Engineer: The target is the beta/gamma crystallin domain-containing protein from Streptomycetaceae, perhaps one domain of it. The binder is a nanobody.
Target sequence: MNQTSCTTGDLLHIWGHYTRPLISGPSGPFEFCAANAGTMGLGIGAWVDKISTGNNDIQMNDANGATVRISRWNIVTFPNQPPNIASIQIF
Starting binder sequence: QVQLQESGGGLVQAGGSLRLSCAASGRLDSDSIFAWFRQTPGKEREFVAAIFYSDGFKLYADSVKGRLTISRGNAKNTVSLQMNVLKPDDTAVYYCAAEEYDDDDYTDYWGQGTQVTVSS

The predicted pose of the binder on its target:
């Protein structure tokens, strides 16, 4: 799994937020895009607000060990209860 | 006790490149986060980039996306900041920082800073 610039709609695109500042730096929203099979950990305190899967089948692994699979070409939002996500996998 | 040491700062013309390095001495857990911050006189310290060291997950400030790249260095507990297409606005003291999570506590470590000056 490789992070890349958010230039095309076929990329995995994740919007989320951290509940505390990292190294007394910015807390709040983060955003990244990725491609290619693999797994990426997000550290502690990451909450996912929105996903666009693009051309990727993915799995979110939450901080408690539960999993959520989302197939390609879907957009999912979590307006009320964003999941606390430990890692993201592209198949 | 952990100490952070930055290197690689200097004077460069606009459009040029520099590579900063930061090395941690002492014991740091593999779950540590490393970051770069920068500060100009009279302003608050600004987040630049972070890397979750073991995972490789990276975050960037919007102002530097596409120009600055954080990565793990060649040596253990080392990170670098590749700075391309530098602008006069990038002139600042660049600080390396690290965060360690242990027993529900976060401990932050800061380097002394390295000056980057971008001339027009």
């Amino acid at each position: 799994m490789n992070q890349t610039s958010c230039t095309t709609g076929d990329l995995l695109h994740i919007w989320g937020h951290y509940t505390r500042p990292l190294i007394s730096g910015p807390s709040g929203p983060f955003e990244f895009c990725a491609a290619n099979a693999g797994t990426m950990g997000l550290g502690i305190g990451a909450w996912v607000d929105k996903i666009s899967t693009g051309n990727n089948d993915i799995q979110m692994n939450d901080a408690n060990g539960a999993t959520v699979r989302i197939s390609r070409w879907n957009i999912v939002t979590f307006p009320n209860q964003p999941p606390n996500i430990a890692s993201i996998q592209i198949f | 006790q952990v100490q952070l040491q930055e290197s690689g700062g200097g004077l460069v013309q606009a459009g040029g490149s520099l590579r900063l390095s930061c090395a941690a001495s002492g014991r740091l857990d593999s779950d540590s986060i490393f970051a770069w911050f920068r500060q100009t006189p009279g302003k608050e310290r600004e987040f630049v980039a972070a890397i979750f060291y073991s995972d490789g997950f990276k975050l960037y400030a919007d102002s530097v996306k596409g120009r600055l790249t954080i990565s793990r260095g060649n040596a253990k507990n080392t990170v670098s900041l590749q700075m391309n297409v530098l602008k006069p606005d990038d002139t600042a003291v660049y600080y390396c920082a690290a965060e360690e999570y242990d027993d529900d506590d976060y401990t932050d470590y800061w380097g002394q800073g390295t000056q980057v000056t971008v001339s027009s």
Where does the binder sit?

Analyst: Mostly on a greasy surface. In CDR2, the binder's F52, F57 and L59 cover the target's Y18, F30, F32, M40 and L42. CDR3, I33 and framework residues such as F37 gather around the target's I23, beside its charged R20. Binder numbering simply runs along the chain. Both the structures and the outcomes here are computed, not measured, so every verdict is a prediction.

Engineer: The first variant carries F34P, D55K and Y106E. What do those positions do in the template?

Analyst: F34, in CDR1, only grazes the target's I23. D55, in CDR2, rests on G41, and Y106, in CDR3, lies against R20. The variant is predicted to bind worse, so the template stays. P34 has no lasting contact, K55 just brushes T39, and E106 leans on I23 instead of pairing with R20. The pose also moves, and I33 and F37 leave I23. An acid against greasy I23 is a plausible mismatch, but the three substitutions can't be separated.

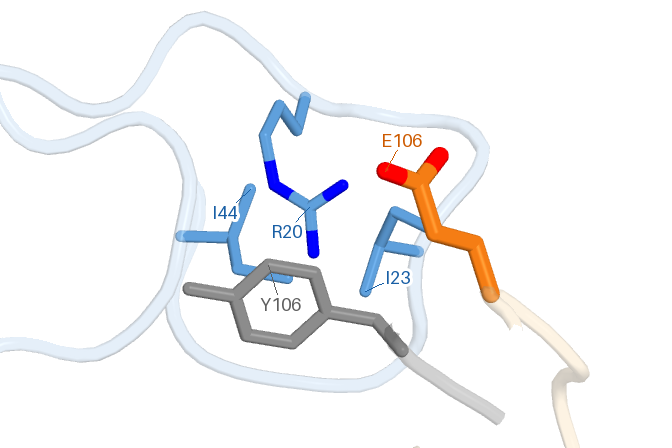
Close-up of Y106E, with the old binder laid onto the new pose: old side chain gray, new one orange, and the target's R20, I23 and I44 blue. The close-ups each come from a single predicted structure, whose polar contacts are dashed; the description keeps to bonds found in a majority of the models.

Engineer: Next, F52M with Y106D?

Analyst: F52, in CDR2, covers the target's Y18, L22 and G43, while Y106 sits on R20. This variant is less likely to bind, by the model, and is dropped. M52 keeps only Y18. D106 does form a salt bridge with R20, yet that doesn't rescue the variant. Perhaps the lost aromatic contact costs more than the new charge pair brings.

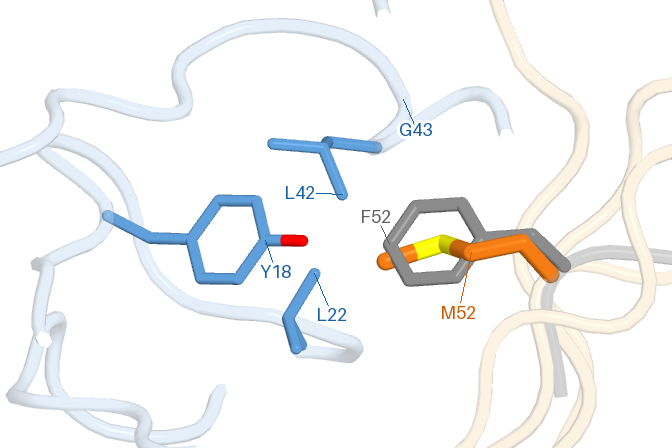
Close-up of F52M with the target's Y18, L22, L42 and G43.

Engineer: What about F57Y, A98L and Y106R together?

Analyst: F57, in CDR2, is buried among the target's Q3, F30, F32, M40 and L42. A98 merely grazes I23, and Y106 lies on R20. By the model, the variant is much less likely to bind, and the template stands. The new side chains can't be placed dependably, so contacts explain little. R106 would bring a positive charge towards the target's positive R20, which may contribute.

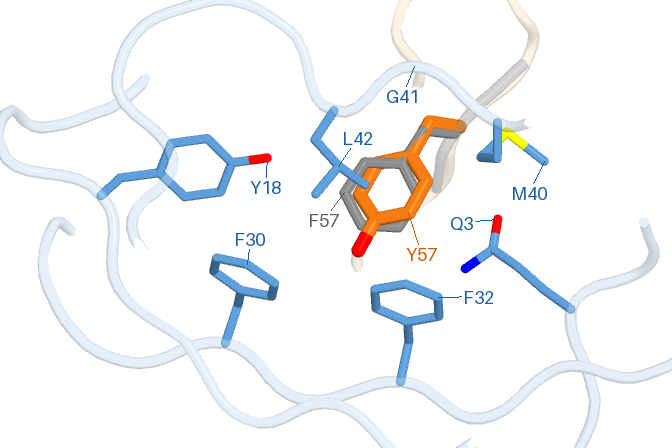
Close-up of F57Y, with the variant laid onto the template's pose, and the target's Q3, Y18, F30, F32, M40, G41 and L42.

Engineer: F57Y again, now with D108S?

Analyst: F57 has the same greasy surroundings. D108, in CDR3, rests on the target's I23 and hydrogen-bonds to S24. The prediction is much worse binding, so neither substitution is kept. Y57 reaches Q3, Y18 and F32 but gives up F30, M40 and L42, and S108 holds nothing steadily. The pose shifts too, and E99 loses its hydrogen bond to the backbone of I23. Tyrosine's added polar group may suit this greasy pocket poorly, though S108 could equally be to blame.

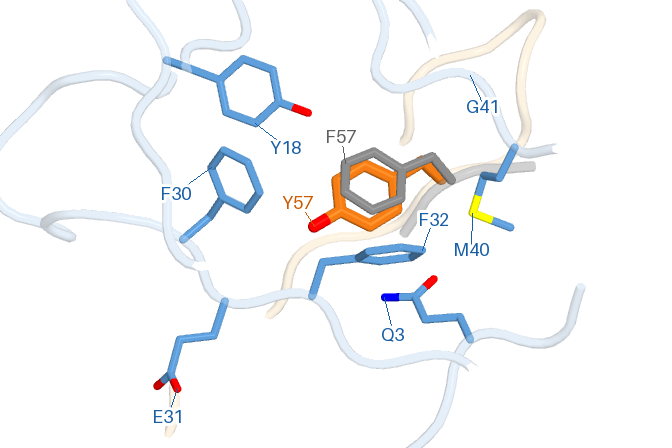
Close-up of F57Y with the target's Q3, Y18, F30, E31, F32, M40 and G41.

Engineer: And I33Q with D108W?

Analyst: I33, in CDR1, sits on the target's I23, and D108 has the contacts just described. This pair is predicted to bind far worse, leaving the template unchanged. Q33 only skims R20, G25 and P26, whereas W108 covers I23, S24 and G25. So W108 gains surface without an overall benefit. Trading greasy I33 for a polar side chain beside I23 is one likely cost.

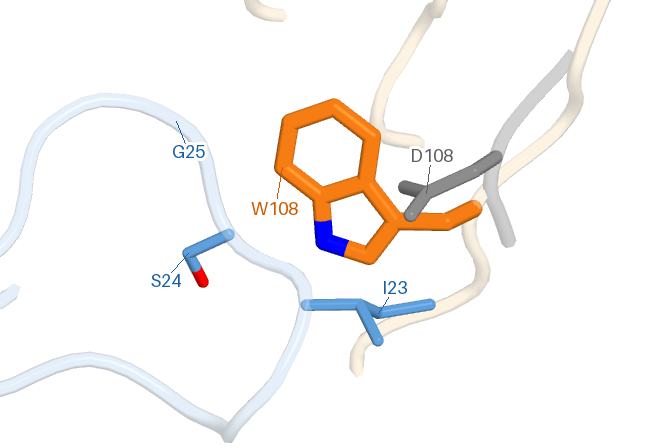
Close-up of D108W with the target's I23, S24 and G25.

Engineer: Then K58Q with Y106Q?

Analyst: K58, in CDR2, uses its backbone to hydrogen-bond the target's Q3, and Y106 lies on R20. The variant is about as likely to bind as the template, by the model, and isn't adopted. Position 58 keeps its backbone bond, and Q58 also touches Q3. Q106 hydrogen-bonds to R20. Swapping tyrosine's contact for a polar one seems roughly neutral here.

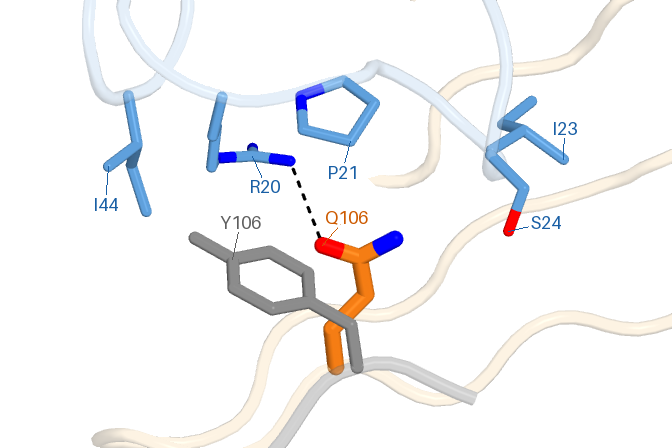
Close-up of Y106Q with the target's R20, P21, I23, S24 and I44.

Engineer: K58T, A97F and E99V?

Analyst: K58 holds Q3 through its backbone, and A97, in CDR3, sits on the target's I23. E99, also in CDR3, forms a salt bridge with R20, hydrogen-bonds to the backbone of I23 and rests on I23's side chain. Much worse binding is predicted, so the template remains. None of the new side chains has a dependable position. V99 can't replace E99's charge, a possible factor among the three.

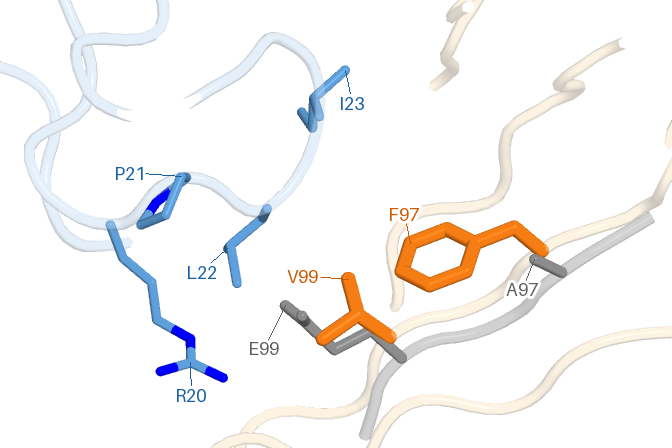
Close-up of E99V and A97F with the target's R20, P21, L22 and I23.

Engineer: Now F57L, E99F and D105E?

Analyst: F57 fills its greasy pocket and E99 engages R20 and I23, while D105, in CDR3, has no steady contact. By the model, this variant is less likely to bind, and it's set aside. L57 still reaches F32, M40 and L42 but leaves Q3 and F30. F99 just skims S24, and E105 touches nothing lasting. Losing an aromatic ring at 57 and a charge at 99 could both matter.

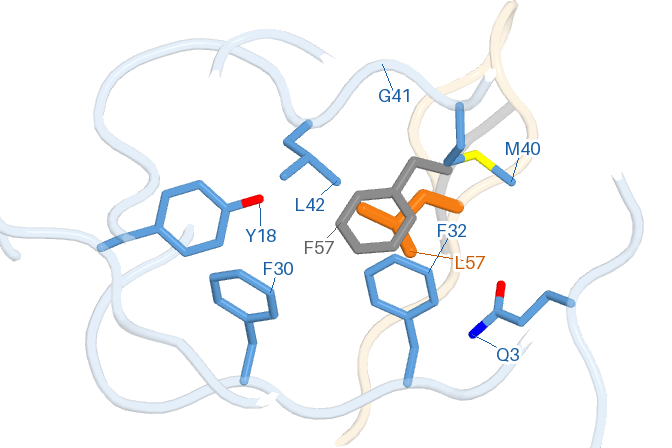
Close-up of F57L with the target's Q3, Y18, F30, F32, M40, G41 and L42.

Engineer: How about D55S with K58F?

Analyst: D55 rests on the target's G41, and K58 makes its backbone bond to Q3. The variant is predicted to bind better and becomes the template, carrying both substitutions forward. S55 stays on G41 and adds a hydrogen bond to its backbone. F58 keeps the backbone bond while its ring covers Q3. A small polar group at 55 and a broad aromatic one at 58 plausibly suit these spots, but the shares are unknown.

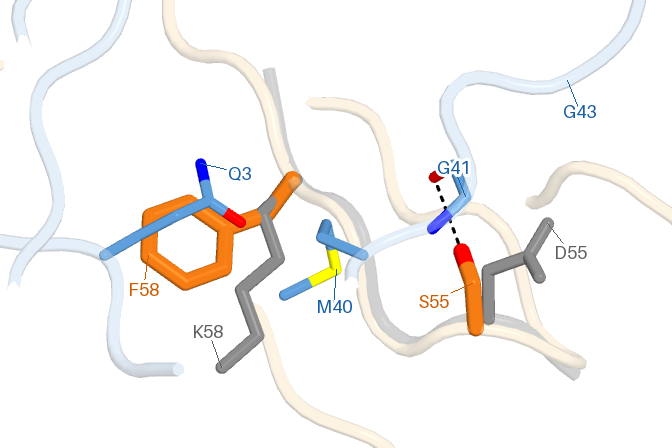
Close-up of D55S and K58F with the target's Q3, M40, G41 and G43.

Engineer: On that new template, A35P with F57Y?

Analyst: A35, in CDR1, sits on the target's I23, and F57 still fills its pocket. Binding is predicted to be worse, so the template holds. Y57 keeps Q3, F32, M40 and L42 and gains Y18, but loses F30. P35 moves to L22, the pose shifts, and F37 lets go of I23 and G25. Proline's rigidity may disturb CDR1, though Y57 can't be cleared.

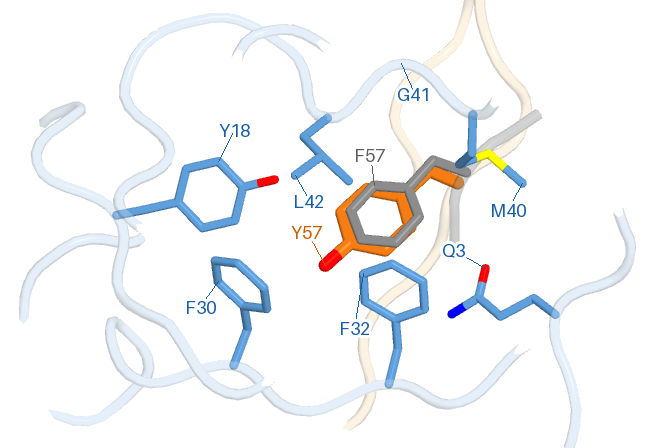
Close-up of F57Y with the target's Q3, Y18, F30, F32, M40, G41 and L42.

Engineer: L59H with Y101R?

Analyst: L59, in CDR2, lies on the target's F30, and Y101, in CDR3, on I44. This one is less likely to bind, by the model, and isn't kept. H59 still meets F30, and R101 hydrogen-bonds to the backbone of I44. The listed contacts look sound, so the reason must be tentative: a more polar side chain at 59 is a weaker partner for greasy F30.

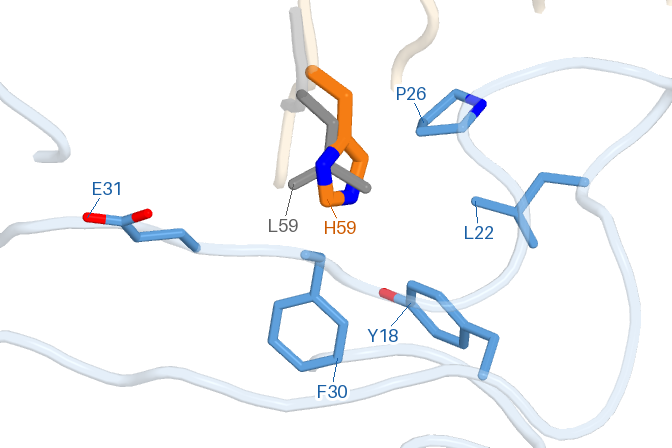
Close-up of L59H with the target's Y18, L22, P26, F30 and E31.

Engineer: F52V with E99F?

Analyst: F52 now covers the target's Y18, L22, L42 and G43. E99 has its salt bridge to R20 and its contacts with I23. The model favors this variant as more likely to bind, so V52 and F99 join the template. V52 keeps L42 and G43, F99 rests on L22, and the pose shifts. The binder's D31 gains contact with G43 and I44, including a bond between its backbone and that of I44. In this pose a greasy residue at 99 finds a greasy partner, which may outweigh the lost salt bridge.

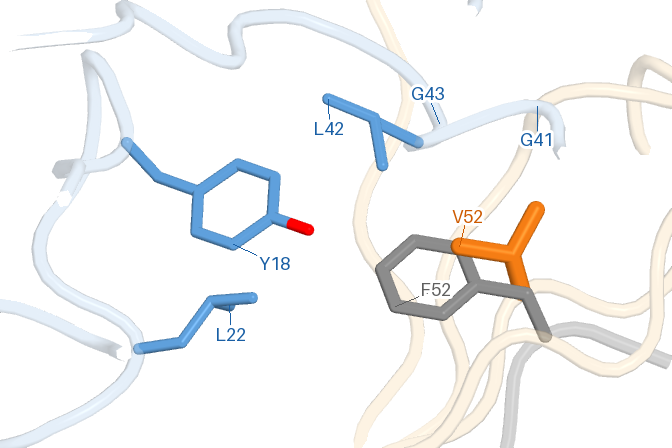
Close-up of F52V with the target's Y18, L22, G41, L42 and G43.

Engineer: From there, F57L with F58R?

Analyst: F57 touches the target's Q3, F32, M40 and L42. F58 lies on Q3 and bonds to it through its backbone. Much worse binding is predicted, and the template stays put. L57 retains every one of those contacts, and R58 keeps only the backbone bond. Losing two aromatic rings may hurt, but the contacts alone don't account for so large a drop.

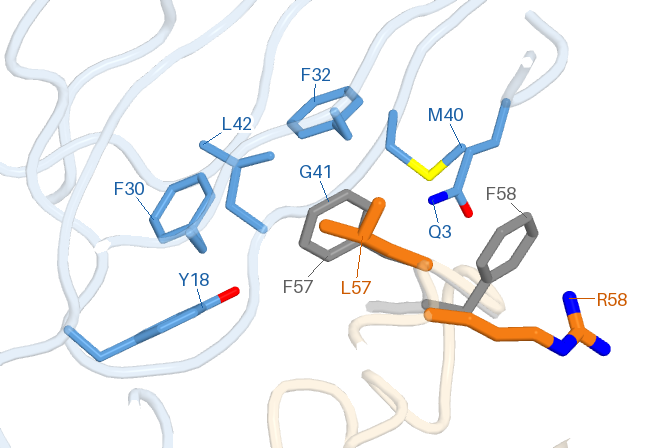
Close-up of F57L and F58R with the target's Q3, Y18, F30, F32, M40, G41 and L42.

Engineer: F57H with F99Y?

Analyst: F57 has the same partners, and F99 rests on the target's L22. By the model, the variant is far less likely to bind, so it goes no further. H57 hydrogen-bonds to Q3 and keeps F32, M40 and L42, while Y99 barely meets L22 and I44. Both substitutions add polarity on a greasy surface, a likely handicap.

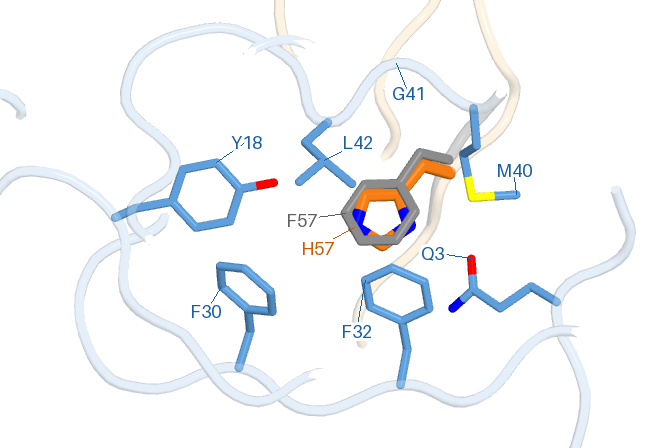
Close-up of F57H with the target's Q3, Y18, F30, F32, M40, G41 and L42.

Engineer: Y106I with D108E?

Analyst: Y106 now lies across the target's T19, R20 and I44, and D108 forms a salt bridge with R20. The pair is predicted to bind much worse, and the template is unchanged. I106 only grazes R20, E108 only grazes S24, and D31 loses its hold on G43 and its backbone bond to I44. E108 has the same charge but a longer side chain, which may not fit the aspartate's place.

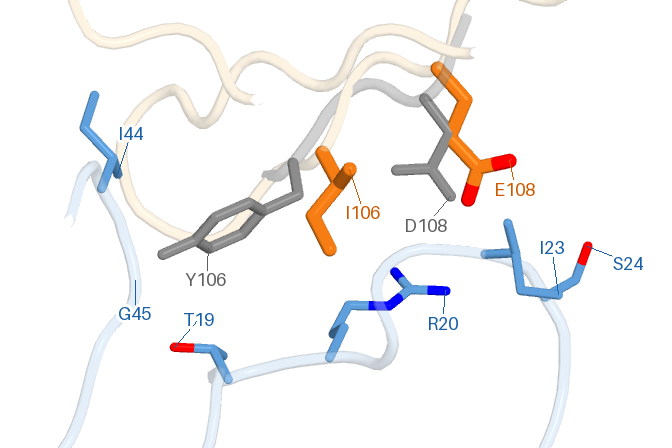
Close-up of Y106I and D108E with the target's T19, R20, I23, S24, I44 and G45.

Engineer: F57L and F58R again, with Y101K added?

Analyst: F57 and F58 are as before, and Y101 sits on the target's I44. The variant is less likely to bind than the template, which stays, but the drop is smaller than without Y101K. L57 keeps its partners, R58 keeps just the backbone bond, and K101 stays on I44. Since Y101K is the only difference between the two variants, it appears to help somewhat. The contacts don't clearly show why.

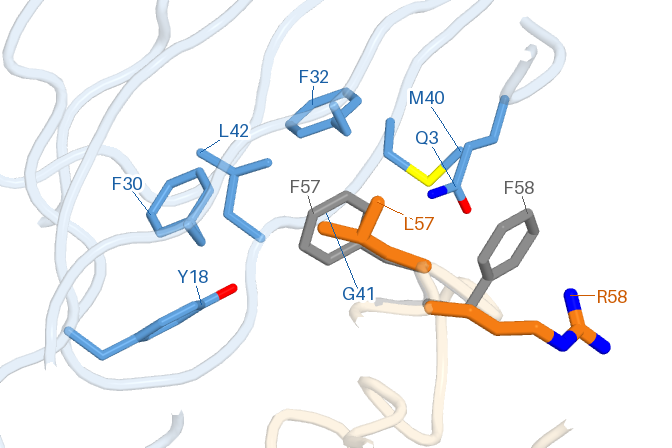
Close-up of F57L and F58R with the target's Q3, Y18, F30, F32, M40, G41 and L42.

Engineer: And D29S, Y101K and Y106I?

Analyst: D29, in CDR1, has no steady contact. Y101 rests on the target's I44, and Y106 on T19, R20 and I44. This variant is predicted to bind better, and all three substitutions enter the template. S29 still touches nothing, K101 stays on I44, and I106 keeps T19 and I44 while releasing R20. A greasy side chain at 106 plausibly suits I44, but the gain can't be divided among the three.

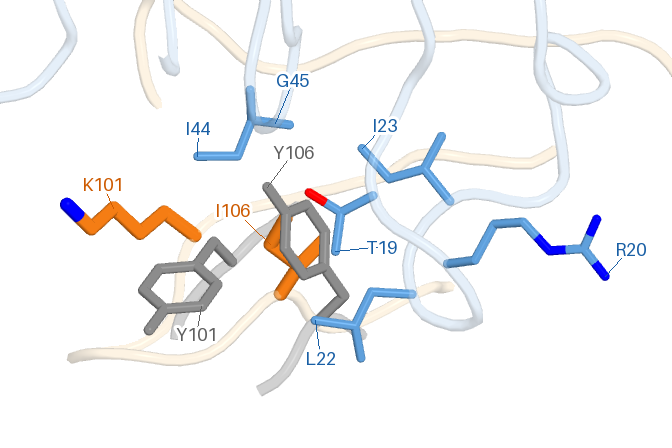
Close-up of Y106I and Y101K with the target's T19, R20, L22, I23, I44 and G45.

Engineer: So which design stands as the overall best?

Analyst: That latest variant, which is predicted to bind far better than the starting design.
Final binder sequence: QVQLQESGGGLVQAGGSLRLSCAASGRLSSDSIFAWFRQTPGKEREFVAAIVYSSGFFLYADSVKGRLTISRGNAKNTVSLQMNVLKPDDTAVYYCAAFEKDDDDITDYWGQGTQVTVSS

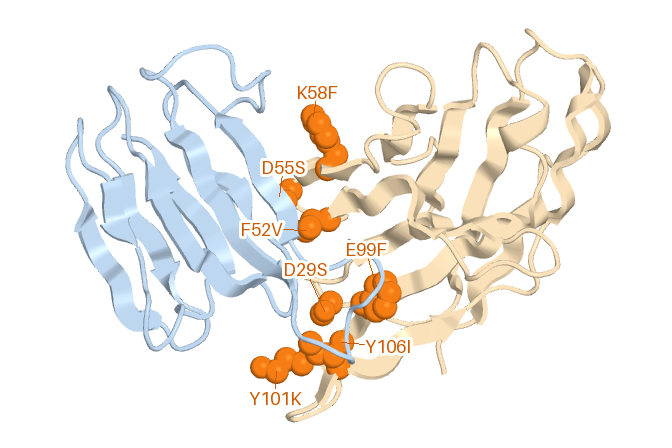
The whole final complex, target pale blue and binder pale orange, with the side chains that differ from the start as orange spheres.

Engineer: What does this target want from a binder?

Analyst: The predictions favor a mostly greasy CDR2. F57 should stay phenylalanine: tyrosine, leucine and histidine appear only in variants that fare worse, though always with other substitutions. L59 suits the target's Y18 and F30, and V52 suits L42 and G43. At 58, phenylalanine covers Q3, while the backbone bond survives several side chains. At 55, small, polar serine fits G41; lysine comes with a loss.

Around the target's I23 and I44, greasy I33, F99 and I106 are favored, with K101 also tolerated on I44. F99 depends on its setting: it appears in a losing variant before the pose shifts. Acids at 106 come with losses, even when one pairs with R20. D108 is best left alone, since serine, tryptophan and glutamate all accompany large drops, although it has no listed contact in the final pose. The things to avoid are polar swaps in the greasy pockets and trust in any single new contact. Most substitutions were tried together, so these remain leads, not proofs.